The target is a LexA family protein from Stenotrophomonas, and the sequence used here may represent just one of its domains. The binding site combines strand residues with the loops around them, offering a mixture of hydrophobic, polar and charged surface. The binder is a nanobody of 112 residues, and both chains are numbered sequentially, with no antibody numbering scheme.

Target sequence: LEDVYERLGGPLLVVDRSISPRPGHTVVALWEGGFVCKKLYMRNNCMVLASGSGYPSIVVPEDVELEIWGVVRWSITQHL

Starting nanobody: EVQLVESGGGLVQAGGSLRLSCVASGITLSTSAMAWYRQPPGNERDWVATIFYEMTDYADSVKGRFTVSRDNAKNTLYLQMNSLEPEDTATYYCWDRRNKIWGQGTLVTVSS

This is the structural model for those sequences.
Amino acid sequence: LEDVYERLGGPLLVVDRSISPRPGHTVVALWEGGFVCKKLYMRNNCMVLASGSGYPSIVVPEDVELEIWGVVRWSITQHL
Amino acid sequence: EVQLVESGGGLVQAGGSLRLSCVASGITLSTSAMAWYRQPPGNERDWVATIFYEMTDYADSVKGRFTVSRDNAKNTLYLQMNSLEPEDTATYYCWDRRNKIWGQGTLVTVSS
Repeated sequence: LEDVYERLGGPLLVVDRSISPRPGHTVVALWEGGFVCKKLYMRNNCMVLASGSGYPSIVVPEDVELEIWGVVRWSITQHL
Repeated sequence: EVQLVESGGGLVQAGGSLRLSCVASGITLSTSAMAWYRQPPGNERDWVATIFYEMTDYADSVKGRFTVSRDNAKNTLYLQMNSLEPEDTATYYCWDRRNKIWGQGTLVTVSS
């Protein structure tokens, strides 16, 4: 996913803002002043925004509020 | 004013069950990361369980015995405690991560 994003400037995301996130959902969240698109998990009392390409996951500190903008239903990837 | 009020504590025999409630006022629980902590007598406050949306997580010592849940219509956080052990004796507090507010606590005593 990360490799495709860099080559294509990222996929188009179809985001549902009406549903509650579940473990493993891909979400659009506000992190450090910008939006990120990552899989959302909870582990050891921390929110985790997981990367799929070998980069480290973002572990949200216990005292930081994570704002979820919406849940990604579809991504549309241009291959050529 | 934001308030969290715990209830449901009491004396129970080992192996028993209790359900704790935490009613919130002045805030909406549905989007906050809410947690239960407990403070055993003479010890520090320990994390027990957290709920954020439909995601839950538990301390190893309570996994499989305790269940955290939320009723958004009643703005209430719950902790269902089953198979209680004397080591679960503590004052239980709810915690709102967004507003950084604790409840007053509810005492649970588990007798052997």

Every structure and every change in binding described here comes from computation, and none has been measured at the bench.

In the starting model, the nanobody's CDR2 lies across much of the site. Its F52 rests on the target's M47 and I68, Y53 on S20, P21 and I68, and M55 on P23, L40, Y41 and M42, while E54 forms a salt bridge with R22. The target's N45 makes hydrogen bonds with the binder's Y37, W47, T50, D57 and R97. In CDR3, R98 pairs with the target's E65. Each variant is built from the working design, the best one so far, and compared with it.

The first variant combines Y53R and D57N in CDR2, and computed binding goes down sharply. The model cannot place this nanobody reliably, so its new contacts are unknown. Before mutation, the binder's Y53 lies against the target's S20, P21 and I68, and D57 hydrogen bonds to the backbone of N44 and N45. Arginine puts a charge on a largely nonpolar patch, while asparagine removes a charge suited to backbone NH groups. Either could be responsible, and neither is kept.

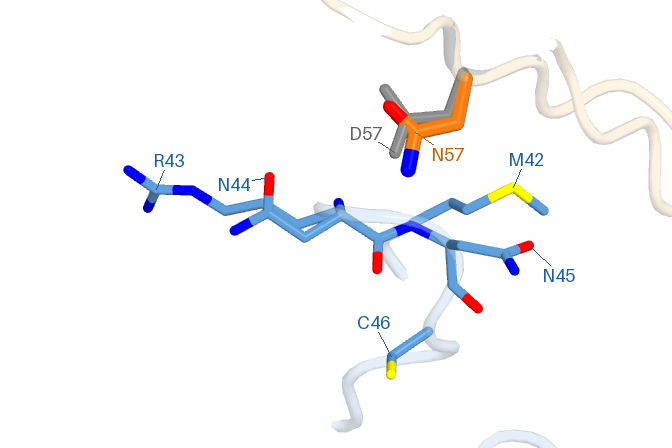
D57N, with the variant laid onto the earlier design's pose, near the target's M42, R43, N44 and N45; in the close-ups the old side chain is gray, the new one orange and the target blue. Here and below, any dashes link polar atoms that lie close in one sampled model; the text counts only contacts that most of the models share.

Pairing A33V in CDR1 with D57S gives a variant that underperforms badly in silico, again with no dependable placement. The binder's A33 only grazes the target's M47, and valine may be too bulky there. Serine may be too short to reach the N44 and N45 backbone as aspartate does. The two effects cannot be separated, and the starting sequence remains the working design.

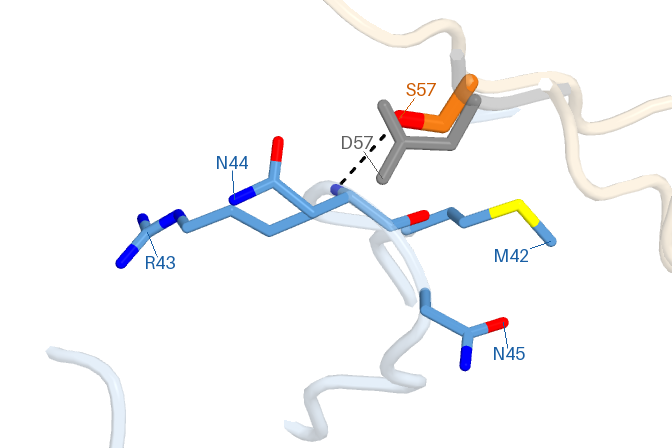
D57S beside the target's M42, R43, N44 and N45.

With M55L in CDR2, computed binding goes up by a wide margin. Leucine keeps methionine's contacts with the target's P23, L40, Y41 and M42 and adds P21 and R22, while the neighbouring binder residue E54 comes to rest against S20. Both side chains are hydrophobic, but leucine is broader and less flexible, which plausibly lets it cover this patch more fully. M55L enters the working design.

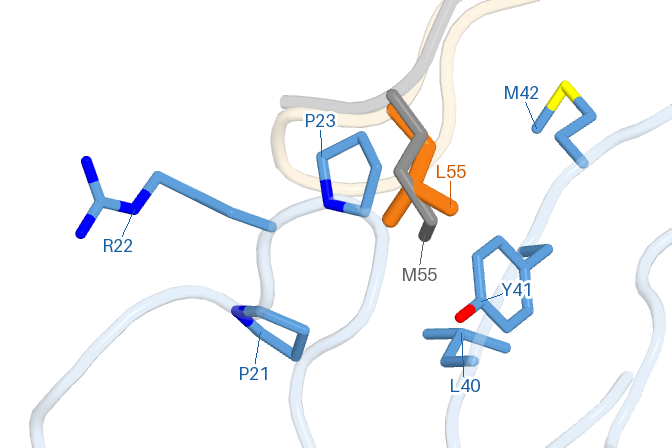
M55L among the target's P21, R22, P23, L40, Y41 and M42.

A variant carrying T56I in CDR2 and R97K in CDR3 outperforms the working design in silico. Binder position 56 only brushes the target's M42 with either side chain. At 97, arginine hydrogen bonds to the target's N45 and contacts M47 and E62, whereas lysine bonds to the E62 backbone and lies along E62, D63, V64 and E65, an acidic stretch that suits its charge. The binder's A33 and F52 also gain contact with E65, A33 through a backbone hydrogen bond, although E54 loses its packing against S20 and K100 against D63. The contacts point toward R97K, but neither mutation is tested alone. Both are carried forward.

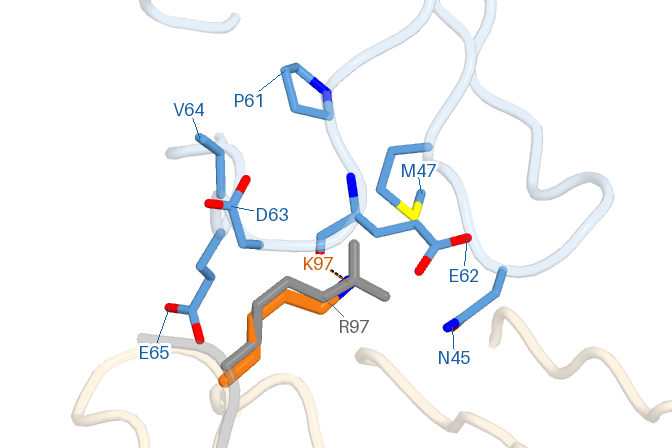
R97K with the target's N45, M47 and the loop from P61 to E65.

A33F, in CDR1, sends computed binding steeply down. In the working design, alanine sits against the target's E65 and hydrogen bonds to it through its own backbone. Phenylalanine contacts M47 instead, and the binder's F52 also loses E65, while E54 loses a hydrogen bond to S20. A new bond from K97 to the V64 backbone does not compensate. The likely explanation is that a small side chain leaves room for E65 to approach, so alanine stays.

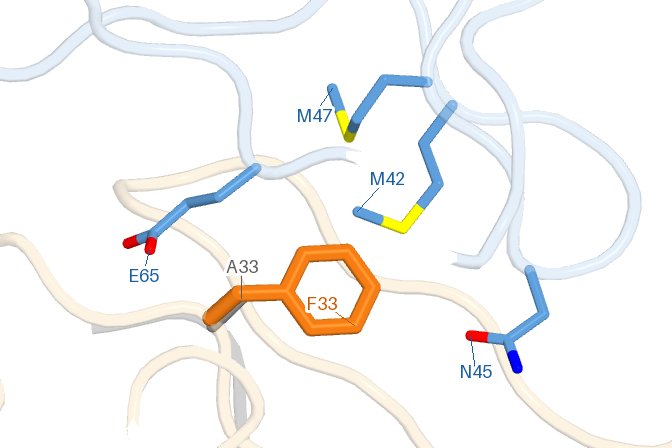
A33F near the target's M42, N45, M47 and E65.

When F52G and Y53Q are made together in CDR2, the variant falls far behind in silico, and its position on the target becomes uncertain. The binder's F52 had covered the target's M47, E65, L66 and I68, with Y53 beside it on S20, P21 and I68. Glycine removes one ring and loosens the backbone, and glutamine replaces the other with a polar chain. Lost hydrophobic packing is a reasonable inference, though each mutation's share is unknown. Both rings are retained.

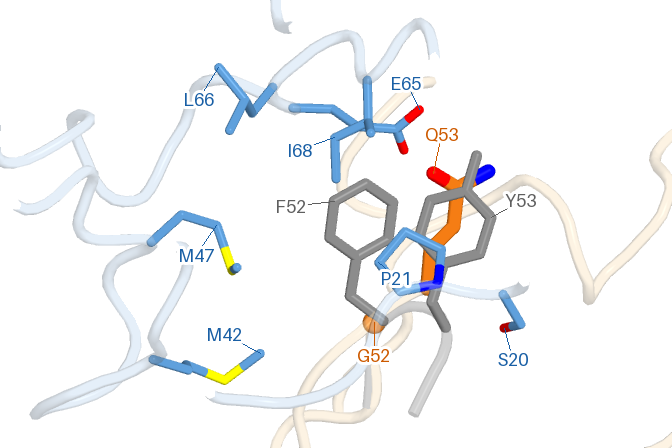
F52G and Y53Q, with the variant laid onto the earlier design's pose, facing the target's S20, P21, M47, E65, L66 and I68.

Computed binding goes up with M34I in CDR1. Neither methionine nor isoleucine makes steady contact with the target, so direct interactions do not explain the result. Elsewhere, the binder's W47 gains contact with the target's N44, W95 meets D63, and K97 hydrogen bonds to the N45 backbone. This position usually points into a nanobody's core, where isoleucine might subtly alter how the loops are supported. M34I joins the working design.

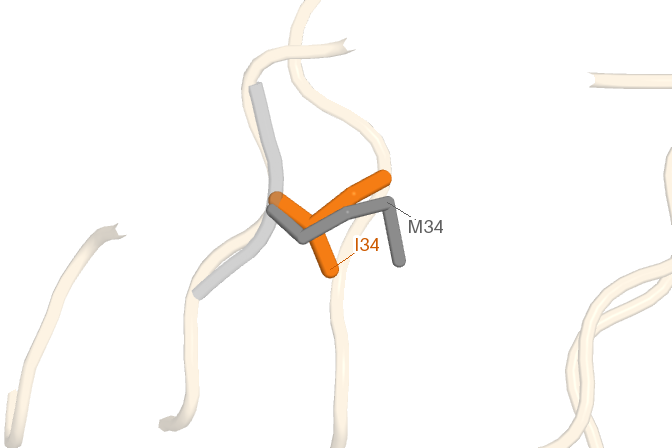
M34I, with no target residue close enough to be drawn.

The CDR2 variant Y53I underperforms heavily in silico. Tyrosine spans the target's S20, P21 and I68, but isoleucine reaches only P21. The binder's neighbouring residues suffer too: F52 loses L66, and E54 loses its hydrogen bonds to S20 and the P21 backbone. Hydrophobicity alone appears insufficient here, and the long, flat ring may help seat the whole loop. Tyrosine is kept.

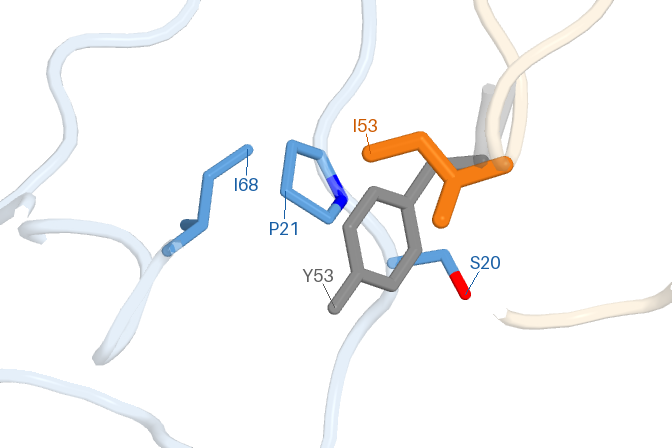
Y53I opposite the target's S20, P21 and I68.

Two conservative mutations, Y53F and E54D, together bring computed binding down a long way. Phenylalanine keeps tyrosine's contacts with the target's S20, P21 and I68. Aspartate keeps the backbone bond to P21 and forms a salt bridge with R22, but gives up glutamate's hydrogen bond and packing with S20. The shorter acid is the more visible suspect, although the missing tyrosine hydroxyl cannot be excluded. The working design is unchanged.

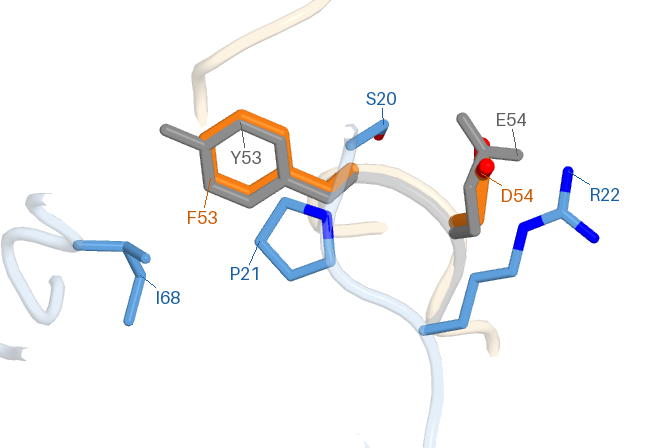
E54D and Y53F with the target's S20, P21, R22 and I68.

F52Y leaves computed binding about level. Like phenylalanine, tyrosine at this CDR2 position covers the target's M47, E65, L66 and I68, and it adds a hydrogen bond to the L66 backbone. That bond brings no clear benefit, perhaps because it only repays the cost of stripping water from the hydroxyl. Phenylalanine stays.

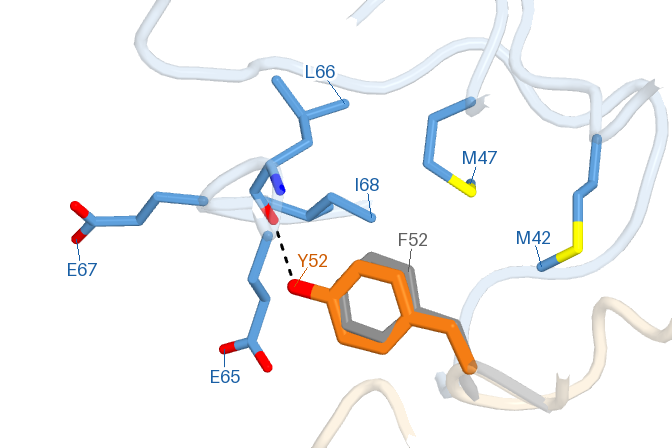
F52Y against the target's M42, M47, E65, L66 and I68.

Combining T31Y in CDR1 with T50I in CDR2 causes a large drop in computed binding. Binder position 31 has only glancing contact with the target's E65 before and after. At 50, isoleucine keeps the contact with M42 and lies against N45, but it lacks the hydroxyl with which threonine bonds to N45. The binder's D57 also loses its bond to the N45 backbone. Disruption of this polar network is the likelier cause, though T50I is not isolated. Neither mutation is adopted.

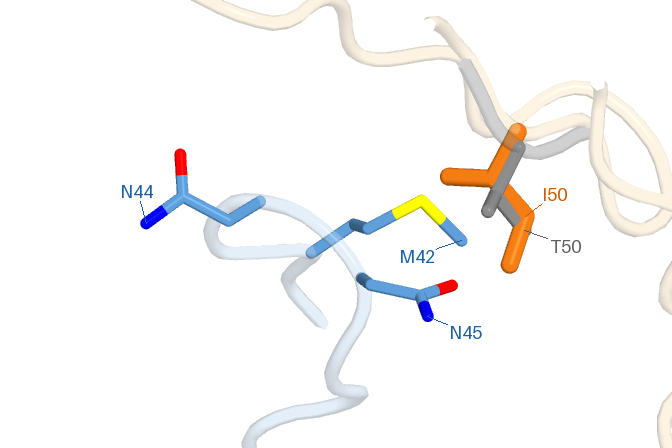
T50I beside the target's M42, N44 and N45.

With F52W in CDR2 and R98S in CDR3, the variant performs far worse in silico. The nanobody shifts on the target. Tryptophan keeps M47 but leaves E65, L66 and I68 for R22, P23, L40 and M42. Serine loses arginine's salt bridge with E65 and makes no steady contact. The binder's A33 also lets go of E65, and W47 loses its bond to N45, while Y37 finds E62 and Y53 finds R22 and P23. An oversized ring, a missing charge or both could drive the shift, and the pair is discarded.

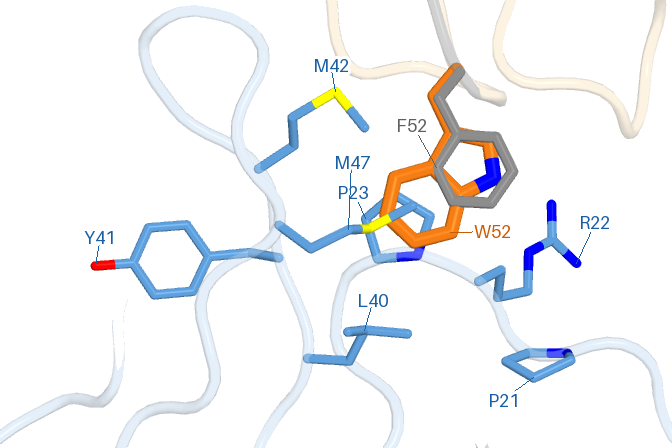
F52W, with the old binder laid onto the new pose, near the target's R22, P23, L40, M42 and M47.

Computed binding goes down drastically for L55R with D57E, both in CDR2. No reliable arrangement of the complex emerges. Arginine would put a positive charge where leucine covers a mostly hydrophobic patch, next to the target's own R22. Glutamate keeps aspartate's charge, but its extra length may misalign the bonds to the N44 and N45 backbone. Either explanation is plausible, and the binder keeps L55 and D57.

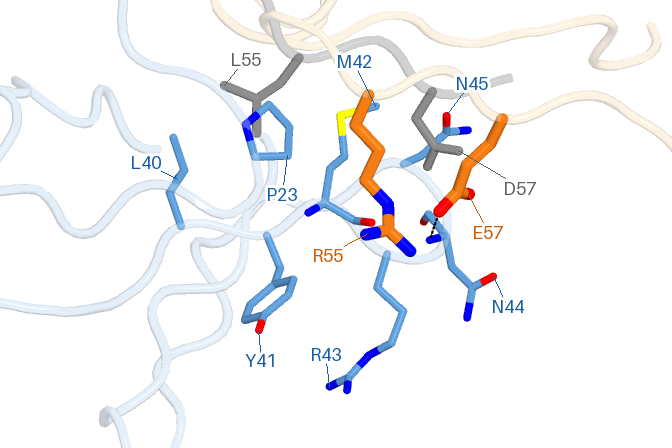
L55R and D57E near the target's P23, L40, Y41, M42, R43, N44 and N45.

Y53R, now made alone, underperforms severely in silico. Once more the model cannot settle on a placement, which suggests that a flexible, charged chain cannot replace the ring on the target's S20, P21 and I68. This mutation could therefore account for the first variant's result by itself, leaving the effect of D57N unknown. Y53 remains.

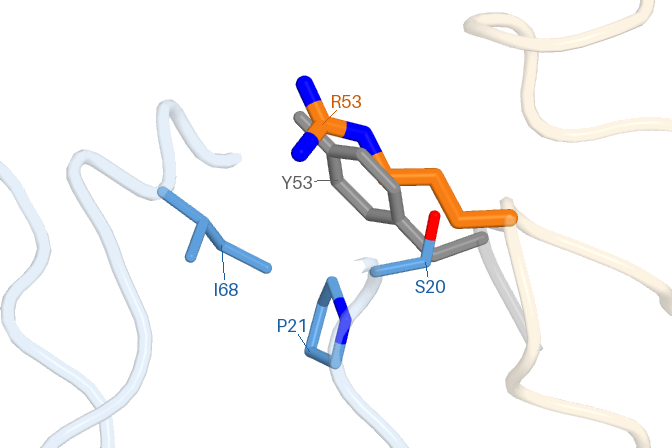
Y53R facing the target's S20, P21 and I68.

T31R, in CDR1, makes no appreciable difference to computed binding. Arginine might be expected to pair with the target's E65, but like threonine it only skims that residue. A complementary charge seems to offer little from the edge of the interface, and threonine is retained.

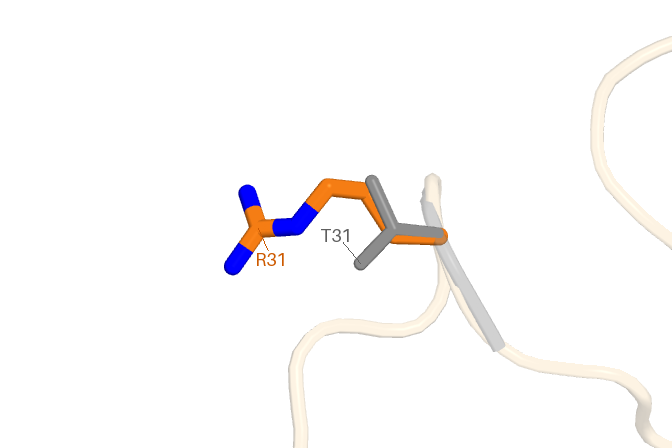
T31R, with no target residue near enough to appear.

The CDR2 variant L55F roughly matches the working design in silico. Phenylalanine contacts the same target residues as leucine: P21, R22, P23, L40, Y41, M42 and M47. The binder's Y37 and K97 each lose a hydrogen bond to N45, and W47 loses contact with N44, with no clear net cost. The patch apparently accepts either of these broad hydrophobic side chains, and leucine stays.

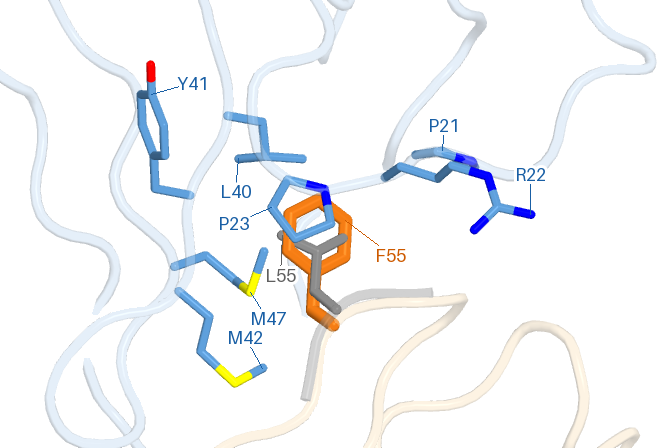
L55F among the target's P21, R22, P23, L40, Y41, M42 and M47.

The best design overall carries M34I, M55L, T56I and R97K. It far outperforms the starting nanobody in silico, and its interface is predicted with confidence.

Final nanobody: EVQLVESGGGLVQAGGSLRLSCVASGITLSTSAIAWYRQPPGNERDWVATIFYELIDYADSVKGRFTVSRDNAKNTLYLQMNSLEPEDTATYYCWDKRNKIWGQGTLVTVSS

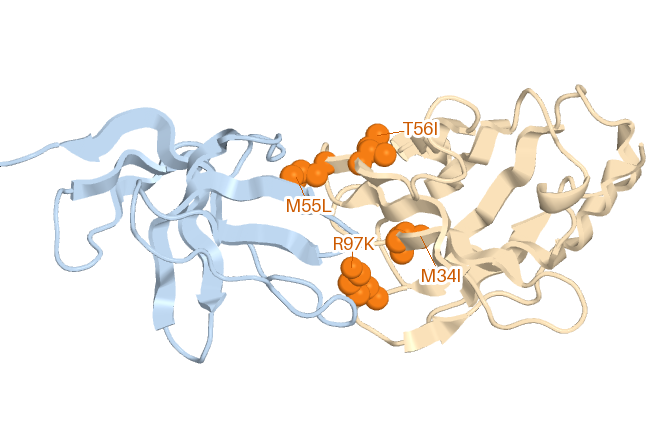
The whole final complex, with the target pale blue, the binder pale orange and the side chains that differ from the start as orange spheres.

Against this target, the predictions favor an interface centred on CDR2. Binder position 55 does best with leucine or phenylalanine on the patch around the target's P23, L40 and M42. Position 52 takes phenylalanine or tyrosine over M47, L66 and I68, and position 53 favors tyrosine across S20, P21 and I68. Around this core, the favored design keeps E54 reaching the target's S20, and T50 and D57 hydrogen bonding to the N44–N45 loop, supported by framework residues Y37 and W47. The acidic loop from E62 to E65 is met by the binder's K97 and R98, with a small alanine at 33 leaving room for E65. Isoleucine at 34 helps predicted binding without steady contact of its own.

The predictions argue most directly against arginine or isoleucine at binder position 53 and a bulky ring at 33. They also suggest avoiding glycine or tryptophan at 52, a charge at 55, and replacement of T50, E54, D57 or R98, although that evidence comes only from paired mutations.